Side-chain swaps in a nanobody against PrtN

The target is PrtN, a bacterial protein that activates pyocin production.

Target sequence, possibly one domain of the protein: MKFQGAVILEQGVTFAIVLVKHSITGSQHQAEETRGGFQPYFPGIPVVLASQDSSGRFRFHGRKDLADFLANIHPSQIPWAEYTTS

Starting nanobody: EVQLVESGGRLVRTGGSLRLSCAASGFTFSDKAMGWFRQAPGKEREVVAAISSSGDLTWHADFVKGRFTISRDNAKNTVYLQMNSLKPEDTAVYYCAALGLRVFNLLKEDYDYWGQGTQVTVSS

Structure prediction before any mutation:
């Protein structure tokens, strides 16, 4: 499987971002199920989900301080890369 | 003392294959993400591929996709780079590097330990 994501080291916190379909972050149940499914690939660090609507607006789901941080930076500052699972 | 020792670099013809190995010691290898980097003369060191500590997550640069494959054997404390369909543009010193995290990023500045490098030369 392949997905777009990033690992960010910021202010002494390391965390992961995973880009998902916008419908996923619109449902608390689907968002938590999806975040939990990615967690084993990022052991020991928080995982935040990101999604983008048709207008380009981002939504974040995860630990509040990290989601708030991401909401306050320009998305081009996120070092997106394509990750492959085995 | 932490050591990373690359091996396997040599002269090969265009279209050939090589497998690079990097033997690790002096740290808990299974707890560290690993990367392969390369540096051609007069160019900056660039990330080629990276692998999580468990090996279940990988990344490859676009310029090597479909040709190179990173892998690891945690029982042997070794990370590998399988290099197929080699081109003259792949000529470089190849370095293995370890990150102090179980997951990788793609920033050479964040890698804590580096090997001495192994020379790969691809002839026309």
């Amino acid at each position: 499987m392949k997905f777009q994501g990033a690992v960010i080291l910021e202010q002494g916190v390391t965390f992961a971002i995973v880009l998902v379909k916008h419908s996923i972050t619109g449902s608390q149940h689907q968002a938590e199920e999806t975040r939990g499914g990615f967690q084993p690939y990022f052991p020991g660090i928080p995982v935040v989900l990101a999604s983008q609507d048709s207008s380009g607006r981002f939504r974040f789901h995860g630990r509040k301080d990290l989601a708030d941080f991401l909401a306050n930076i320009h998305p081009s500052q996120i070092p997106w890369a394509e990750y492959t699972t085995s | 003392e932490v050591q990373l020792v690359e091996s396997g670099g040599r002269l090969v013809r265009t279209g050939g294959s090589l497998r690079l190995s990097c033997a690790a010691s002096g740290f808990t290898f299974s707890d560290k993400a690993m990367g392969w980097f390369r540096q051609a003369p007069g160019k900056e060191r660039e990330v080629v591929a990276a692998i999580s500590s468990s090996g279940d997550l990988t990344w490859h640069a676009d310029f090597v996709k479909g040709r190179f494959t990173i892998s690891r054997d945690n029982a042997k404390n070794t990370v590998y780079l399988q290099m197929n369909s080699l081109k003259p543009e792949d000529t470089a010193v190849y370095y293995c590097a370890a990150l102090g995290l179980r997951v990788f990023n793609l920033l050479k500045e964040d890698y804590d330990y580096w090997g001495q490098g192994t020379q790969v030369t691809v002839s026309s």

The site combines strand residues of the target, including F3, V7 and A81 to T85, with the terminal S86 and a helix and loop around Y41, F42 and P43. The nanobody meets it mainly through CDR2 and CDR3. Numbering is sequential along each chain, and residues belong to the binder unless marked as the target's.

All structures and binding effects here are computed, not measured. Each variant is built on the best design so far, the parent, and compared with it.

The first variant is V103S/D110G. In CDR3, V103 rests against target V7 and F42, while D110 has no steady contact. The predicted outcome for engagement of the target is a loss. No reliable pose emerges, but serine may be too small and polar for that hydrophobic patch.

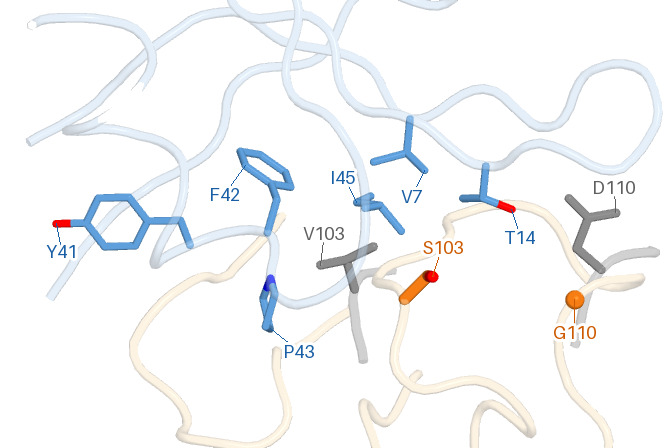
V103S/D110G near target V7, F42 and P43, with old side chains gray, new ones orange and target residues blue. The close-ups each come from a single predicted structure, whose polar contacts are dashed; the description keeps to bonds found in a majority of the models.

D56T/L57Q/T58Y alters CDR2. D56 touches target Y41 and pairs its backbone with target S86, T58 pairs likewise with target T84, and L57 sits among target F3, Y41, F42 and Y83. The model reports greatly impaired binding. The pose is uncertain; a polar glutamine among aromatic rings is a plausible cause, though no swap is isolated.

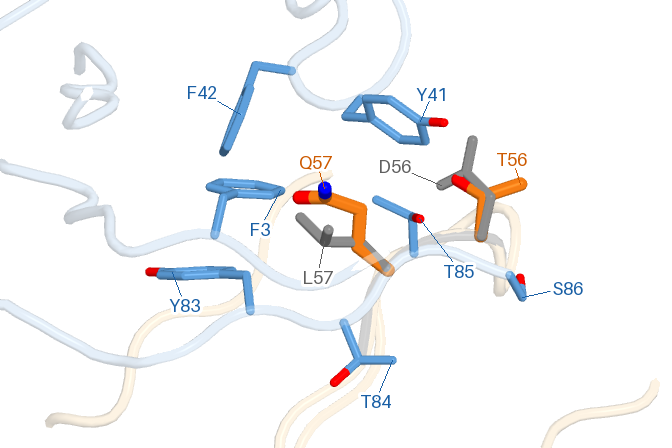
L57Q and D56T overlaid on the parent's pose, with target F3, Y41, F42 and Y83.

D56Y/N105I replaces the aspartate beside target Y41 and S86, and a CDR3 asparagine that grazes target V7. In silico, affinity is about on par with the parent, which stays. Y56 keeps the backbone pairing and adds a hydrogen bond to target S86 but leaves target Y41, while I105 packs against target V7. Gains and losses may cancel.

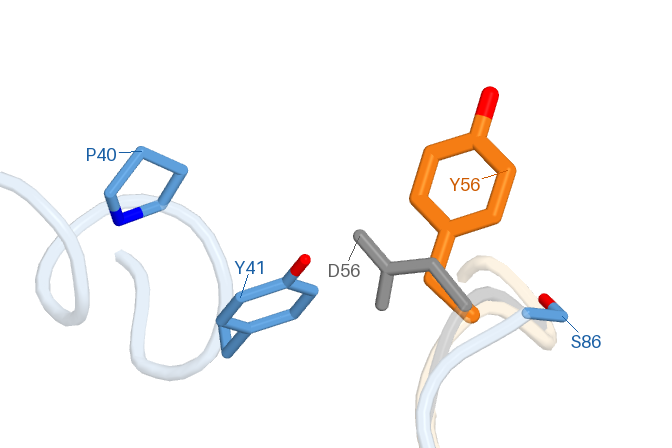
D56Y beside target P40, Y41 and S86.

L57E/L101I changes the leucine in the target's aromatic cluster and a CDR3 leucine touching target T14. After these swaps, the binder is predicted to bind far more loosely. It cannot be placed with confidence, but burying a charged glutamate probably costs more than exchanging leucine for its isomer.

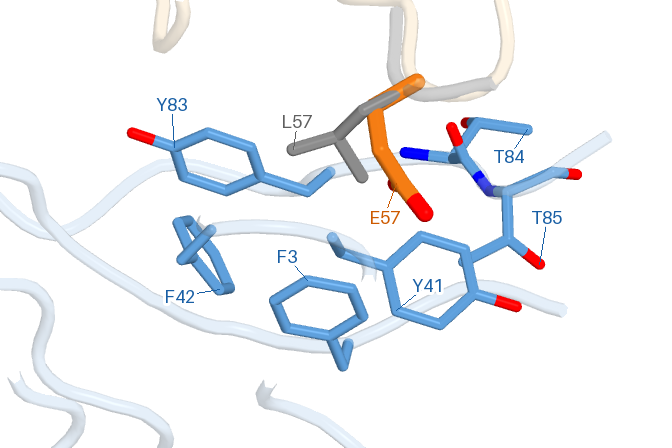
L57E overlaid on the parent's pose, among target F3, Y41, F42 and Y83.

In T58L/K108E, the old threonine pairs with the backbone of target T84, and the CDR3 lysine has no lasting contact. Predicted affinity improves, and this variant becomes the parent. L58 preserves the pairing and also leans on target S86, although G55 loses its hydrogen bond there. The added packing may explain the gain, but the charge reversal could contribute.

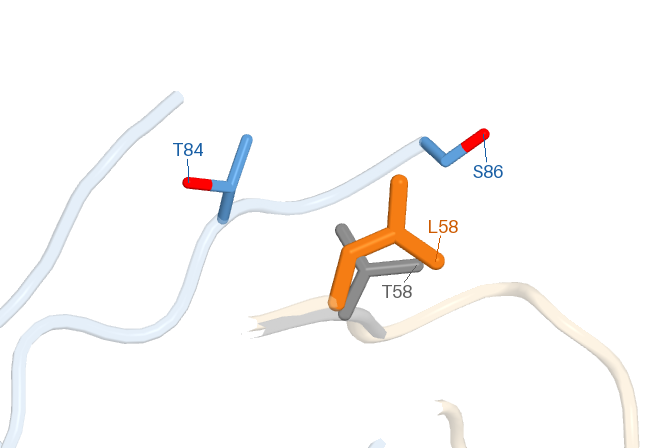
T58L with target T84 and S86.

L58H/D110Y replaces that leucine, along with an aspartate that now brushes target L9. The computed outcome is a loss. H58 keeps the pairing, packs against target T84 and hydrogen-bonds to target S86; Y110 reaches target L9. However, L101 leaves target L9, V103 trades target V7 for target P43, and F104 loses a backbone hydrogen bond to target Y83. Disturbing CDR3 seems to outweigh the new contacts.

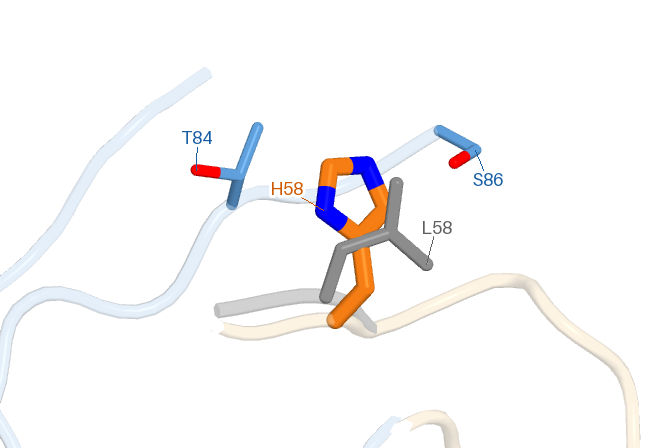
L58H with target T84 and S86.

G55H/D56V/L58Y swaps three CDR2 residues near target S86: G55 skims it, D56 pairs with its backbone and touches target Y41, and L58 lies against the serine. The model reports improved binding, making this the parent. H55 makes a backbone hydrogen bond to target S86, V56 keeps only the pairing, and Y58 covers target T84 and S86. Elsewhere, N105 bonds to the backbone of target V7 and L107 meets target P79. The broad tyrosine ring may help, though credit cannot be divided.

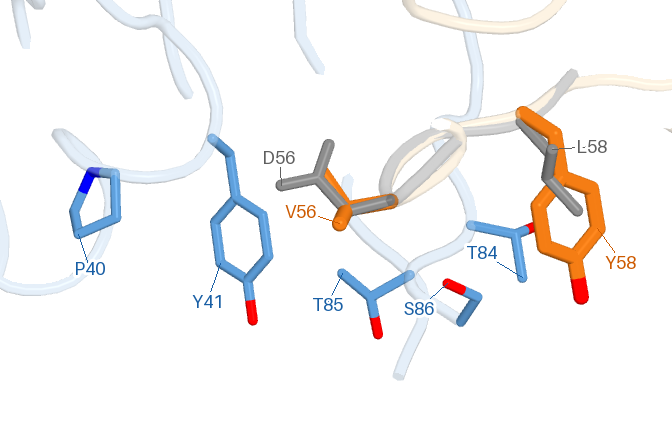
L58Y and D56V with target Y41, T84 and S86.

R102Y/N105V replaces a CDR3 arginine lying on target P43 and the asparagine bonded to target V7. In silico, affinity falls far below the parent's. With no dependable pose, the cause is open: valine's side chain cannot hydrogen-bond, and a rigid ring may fit the proline less well than flexible arginine.

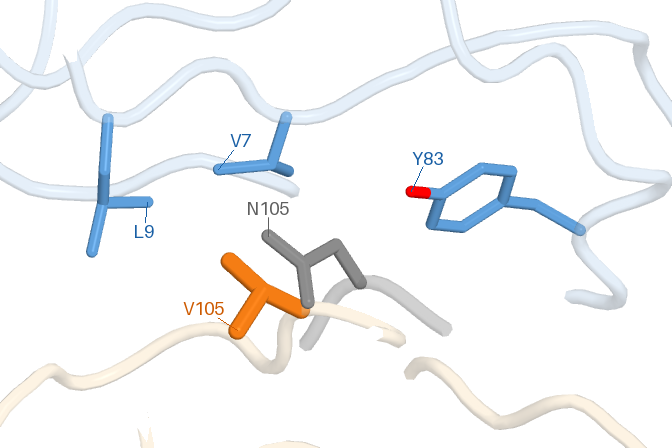
N105V near target V7, L9 and Y83.

In V56Y/L107W, the valine pairs with the backbone of target S86 and the CDR3 leucine touches target P79. Afterward, the binder is expected to bind much more loosely, and its placement is unresolved. Since Y56 is tolerated in an earlier variant, the bulky tryptophan is the likelier problem.

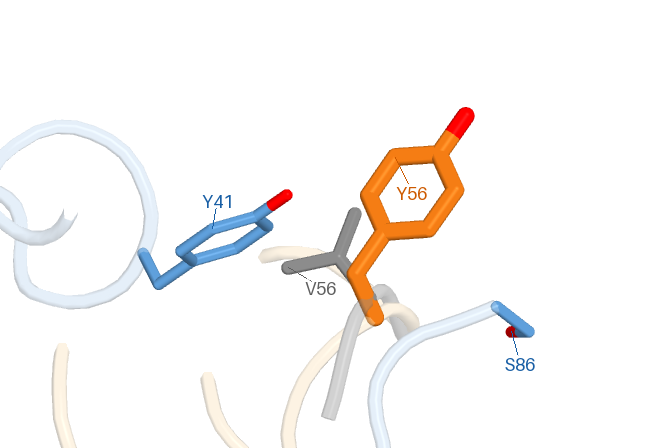
V56Y beside target Y41 and S86.

Y58S/L107I changes the tyrosine covering target T84 and S86 and the leucine on target P79. Predicted affinity declines. I107 still reaches the proline, but S58 retains only the backbone pairing, and N105 loses its bond to target V7. This suggests that side-chain packing at 58 adds something beyond the pairing.

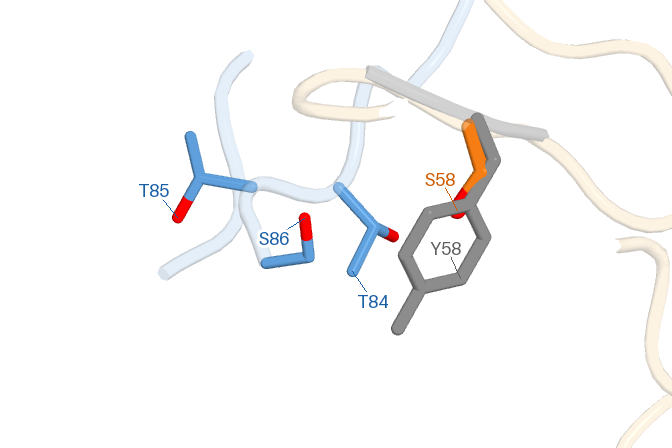
Y58S with target T84, T85 and S86.

Y58L/W59G swaps the same tyrosine and its CDR2 neighbor, which rests on target E82. The modelled outcome is a large loss, with no trustworthy pose. Leucine serves at 58 in an earlier parent, so suspicion falls mostly on glycine, which removes the tryptophan's surface and may loosen the backbone.

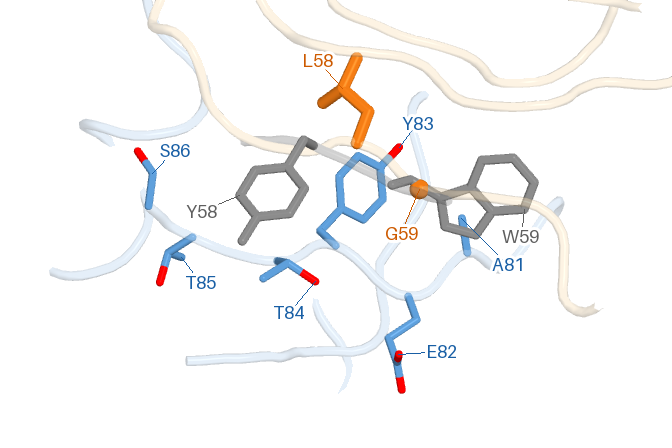
Y58L/W59G overlaid on the parent's pose, with target E82, T84 and S86.

F104I/L106F changes two CDR3 residues. F104 lies against target Y83 and makes a backbone hydrogen bond to it, while L106 touches target A81. The model reports severely impaired binding. The new contacts are unknown, but a branched isoleucine may be a poor substitute for one ring resting on another, and phenylalanine may be too large for the space beside the target's alanine.

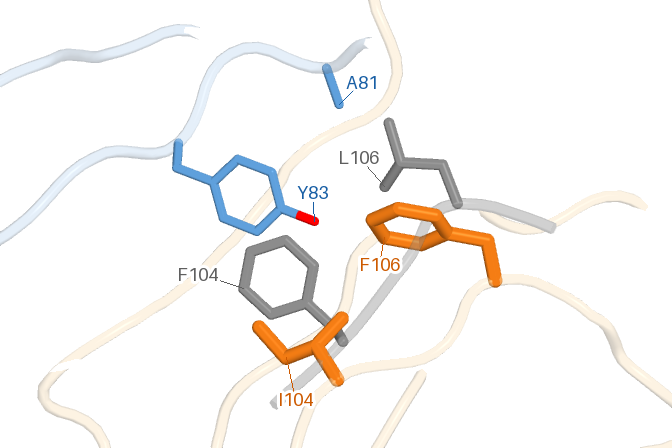
F104I/L106F with target A81 and Y83.

K32R/V56D changes a CDR1 lysine with no steady contact and the valine paired with target S86. In silico, affinity improves over the parent, and both swaps carry forward. The restored D56 keeps the pairing and touches target Y41 again, while R32 makes no lasting contact. The regained packing is a plausible reason, though an indirect effect of arginine is possible.

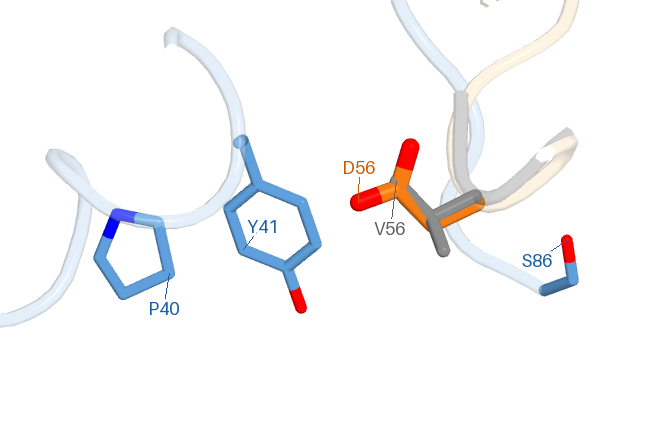
V56D beside target P40, Y41 and S86.

Y58V/N105Q replaces the ring on target T84 and S86 and the amide bonded to target V7. After these swaps, the binder is predicted to hold on far more loosely. The contacts cannot be read reliably, but valine offers less surface, and glutamine's extra carbon may push the amide out of bonding position.

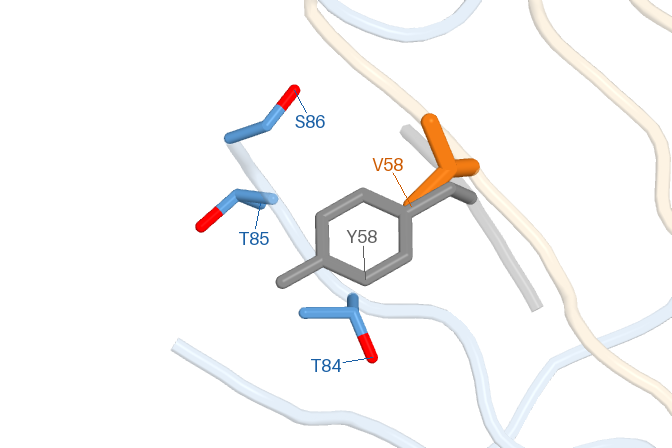
Y58V with target T84, T85 and S86.

In L57N/R102W, the leucine sits among target F3, Y41, F42, Y83 and T85, and the arginine lies on target P43. Predicted affinity declines steeply, and no clear pose remains. Like glutamine and glutamate before it, asparagine brings a polar group to a largely hydrophobic cluster, which probably suits it poorly. The large ring at 102 may add to the cost.

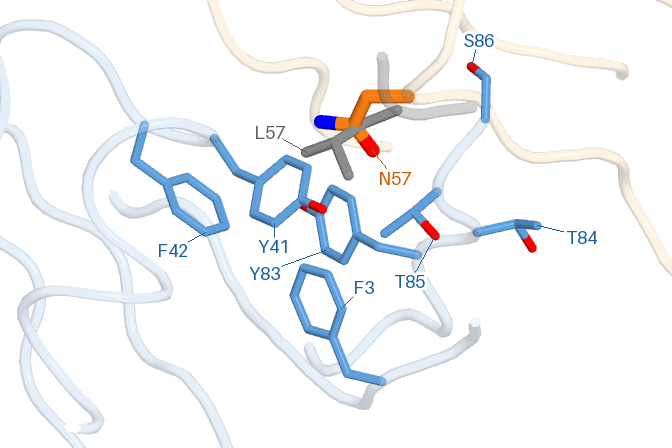
L57N overlaid on the parent's pose, among target F3, Y41, F42 and Y83.

L57P/Y58L changes the same leucine and the adjacent tyrosine, which pairs with the backbone of target T84 and covers target S86. The computed outcome for engagement is a large loss. The binder's position is unsettled, but proline constrains the backbone and may distort the stretch in which residues 56 and 58 both pair with the target. It would also fill less of the aromatic cluster than leucine does.

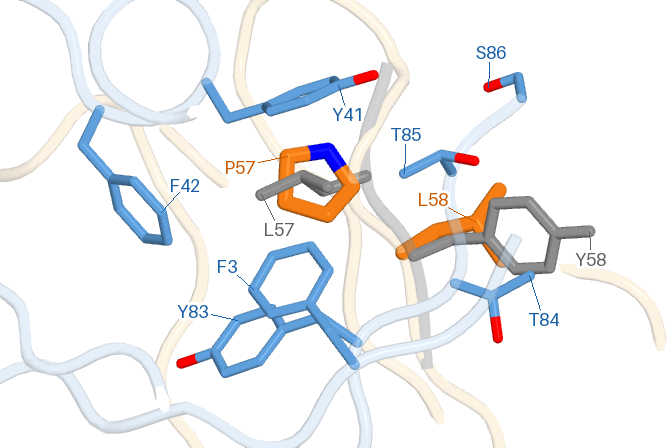
L57P/Y58L overlaid on the parent's pose, with target F3, Y41, F42, Y83, T84 and S86.

Y58F/F104M swaps two aromatic residues, the tyrosine over target T84 and S86 and the phenylalanine against target Y83. The model reports greatly impaired binding, with no reliable pose to explain it. Position 58 loses only a hydroxyl, whereas 104 loses its ring, as it does in F104I. That makes methionine the likelier cause, although a role for the hydroxyl cannot be excluded.

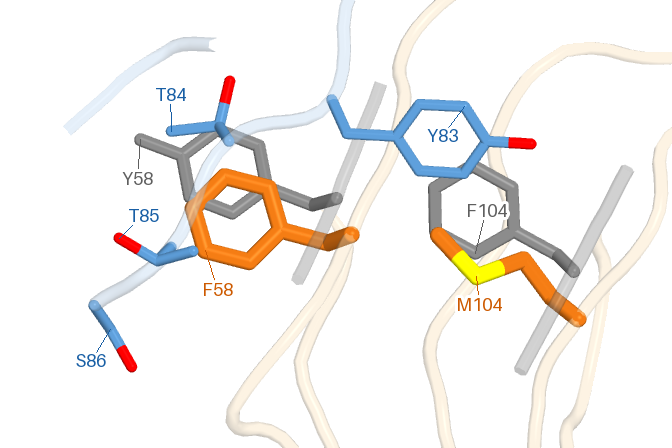
Y58F/F104M with target Y83, T84 and S86.

H55G/L106T replaces the histidine that makes a backbone hydrogen bond to target S86 and the leucine on target A81. In silico, affinity improves, and this variant becomes the parent. G55 keeps the bond, which needs no side chain, while T106 only skims target A81. These contacts do not explain the gain; glycine may ease the CDR2 turn, or the smaller threonine may let CDR3 settle.

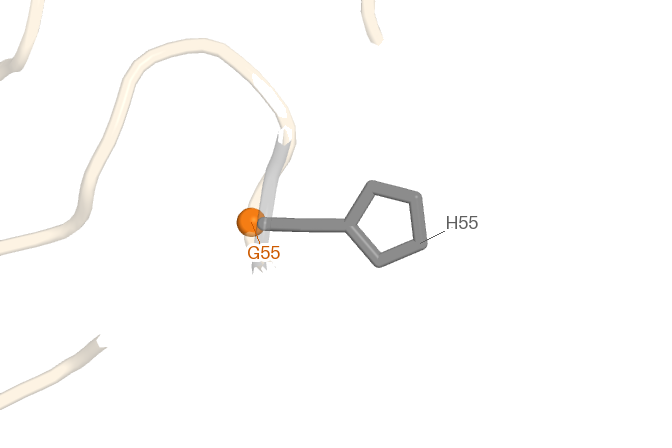
H55G in CDR2, with no target residue near enough to be drawn.

Y58T/L101P/Y111F changes the tyrosine on target T84 and S86, the leucine touching target L9 and T14, and a CDR3 tyrosine with no lasting contact. Afterward, the binder is expected to bind much more loosely. Its pose is uncertain, but threonine probably gives up the ring's packing, and proline may reshape CDR3 just ahead of its run of contacting residues.

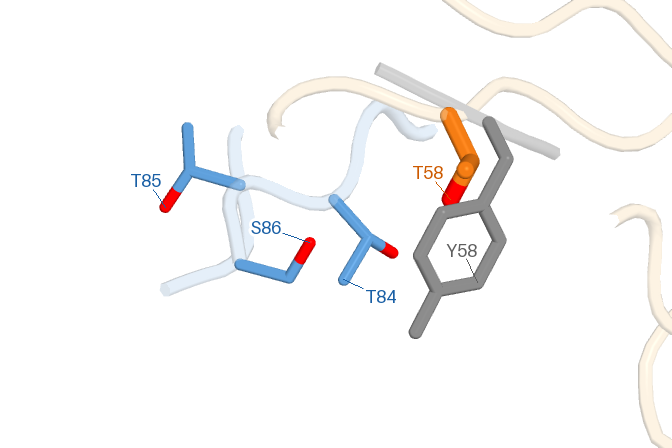
Y58T with target T84, T85 and S86.

The best design overall is the parent produced by H55G/L106T. It differs from the start by K32R/T58Y/L106T/K108E, since positions 55 and 56 have returned to their starting residues. Its predicted binding ranks far above the start's, and its interface is modelled with confidence.

Final nanobody: EVQLVESGGRLVRTGGSLRLSCAASGFTFSDRAMGWFRQAPGKEREVVAAISSSGDLYWHADFVKGRFTISRDNAKNTVYLQMNSLKPEDTAVYYCAALGLRVFNTLEEDYDYWGQGTQVTVSS

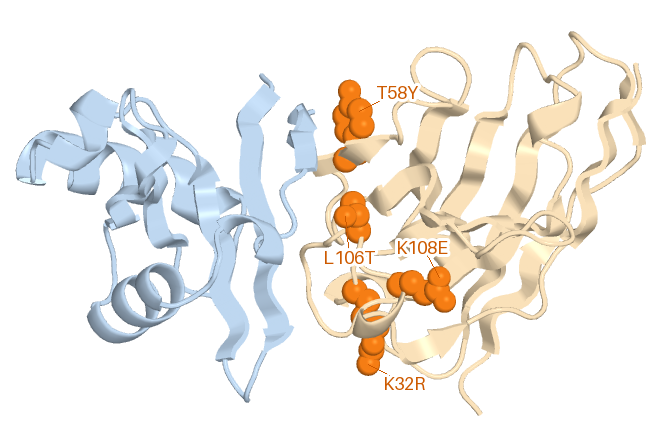
The whole final complex, with the target pale blue, the binder pale orange and the side chains that differ from the start as orange spheres.

For this target, the predictions favor a CDR2 that pairs its backbone with target S86 and T84 through positions 56 and 58. Between them, leucine at 57 fills the cluster of target F3, Y41, F42 and Y83. Tyrosine at 58 adds broad packing, glycine suffices at 55, and aspartate suits 56, although its contact with target Y41 does not persist in the final model. W59 rests on target E82, which also forms a salt bridge with framework K65.

In CDR3, the predictions favor aliphatic side chains at 101, 103 and 107: L101 on target L9 and T14, V103 on target V7 and F42, and L107 on target P79. They also favor arginine at 102 against target P43, phenylalanine at 104 against target Y83, and asparagine at 105 bonded to the backbone of target V7. R32, T106 and E108 arrive in improved variants but make little or no direct contact.

Because the swaps come in groups, the warnings are inferences. The predictions argue against polar residues or proline at 57, small side chains at 58 and 59, proline at 101, serine at 103, removing the ring at 104, and bulky aromatics at 102, 106 or 107.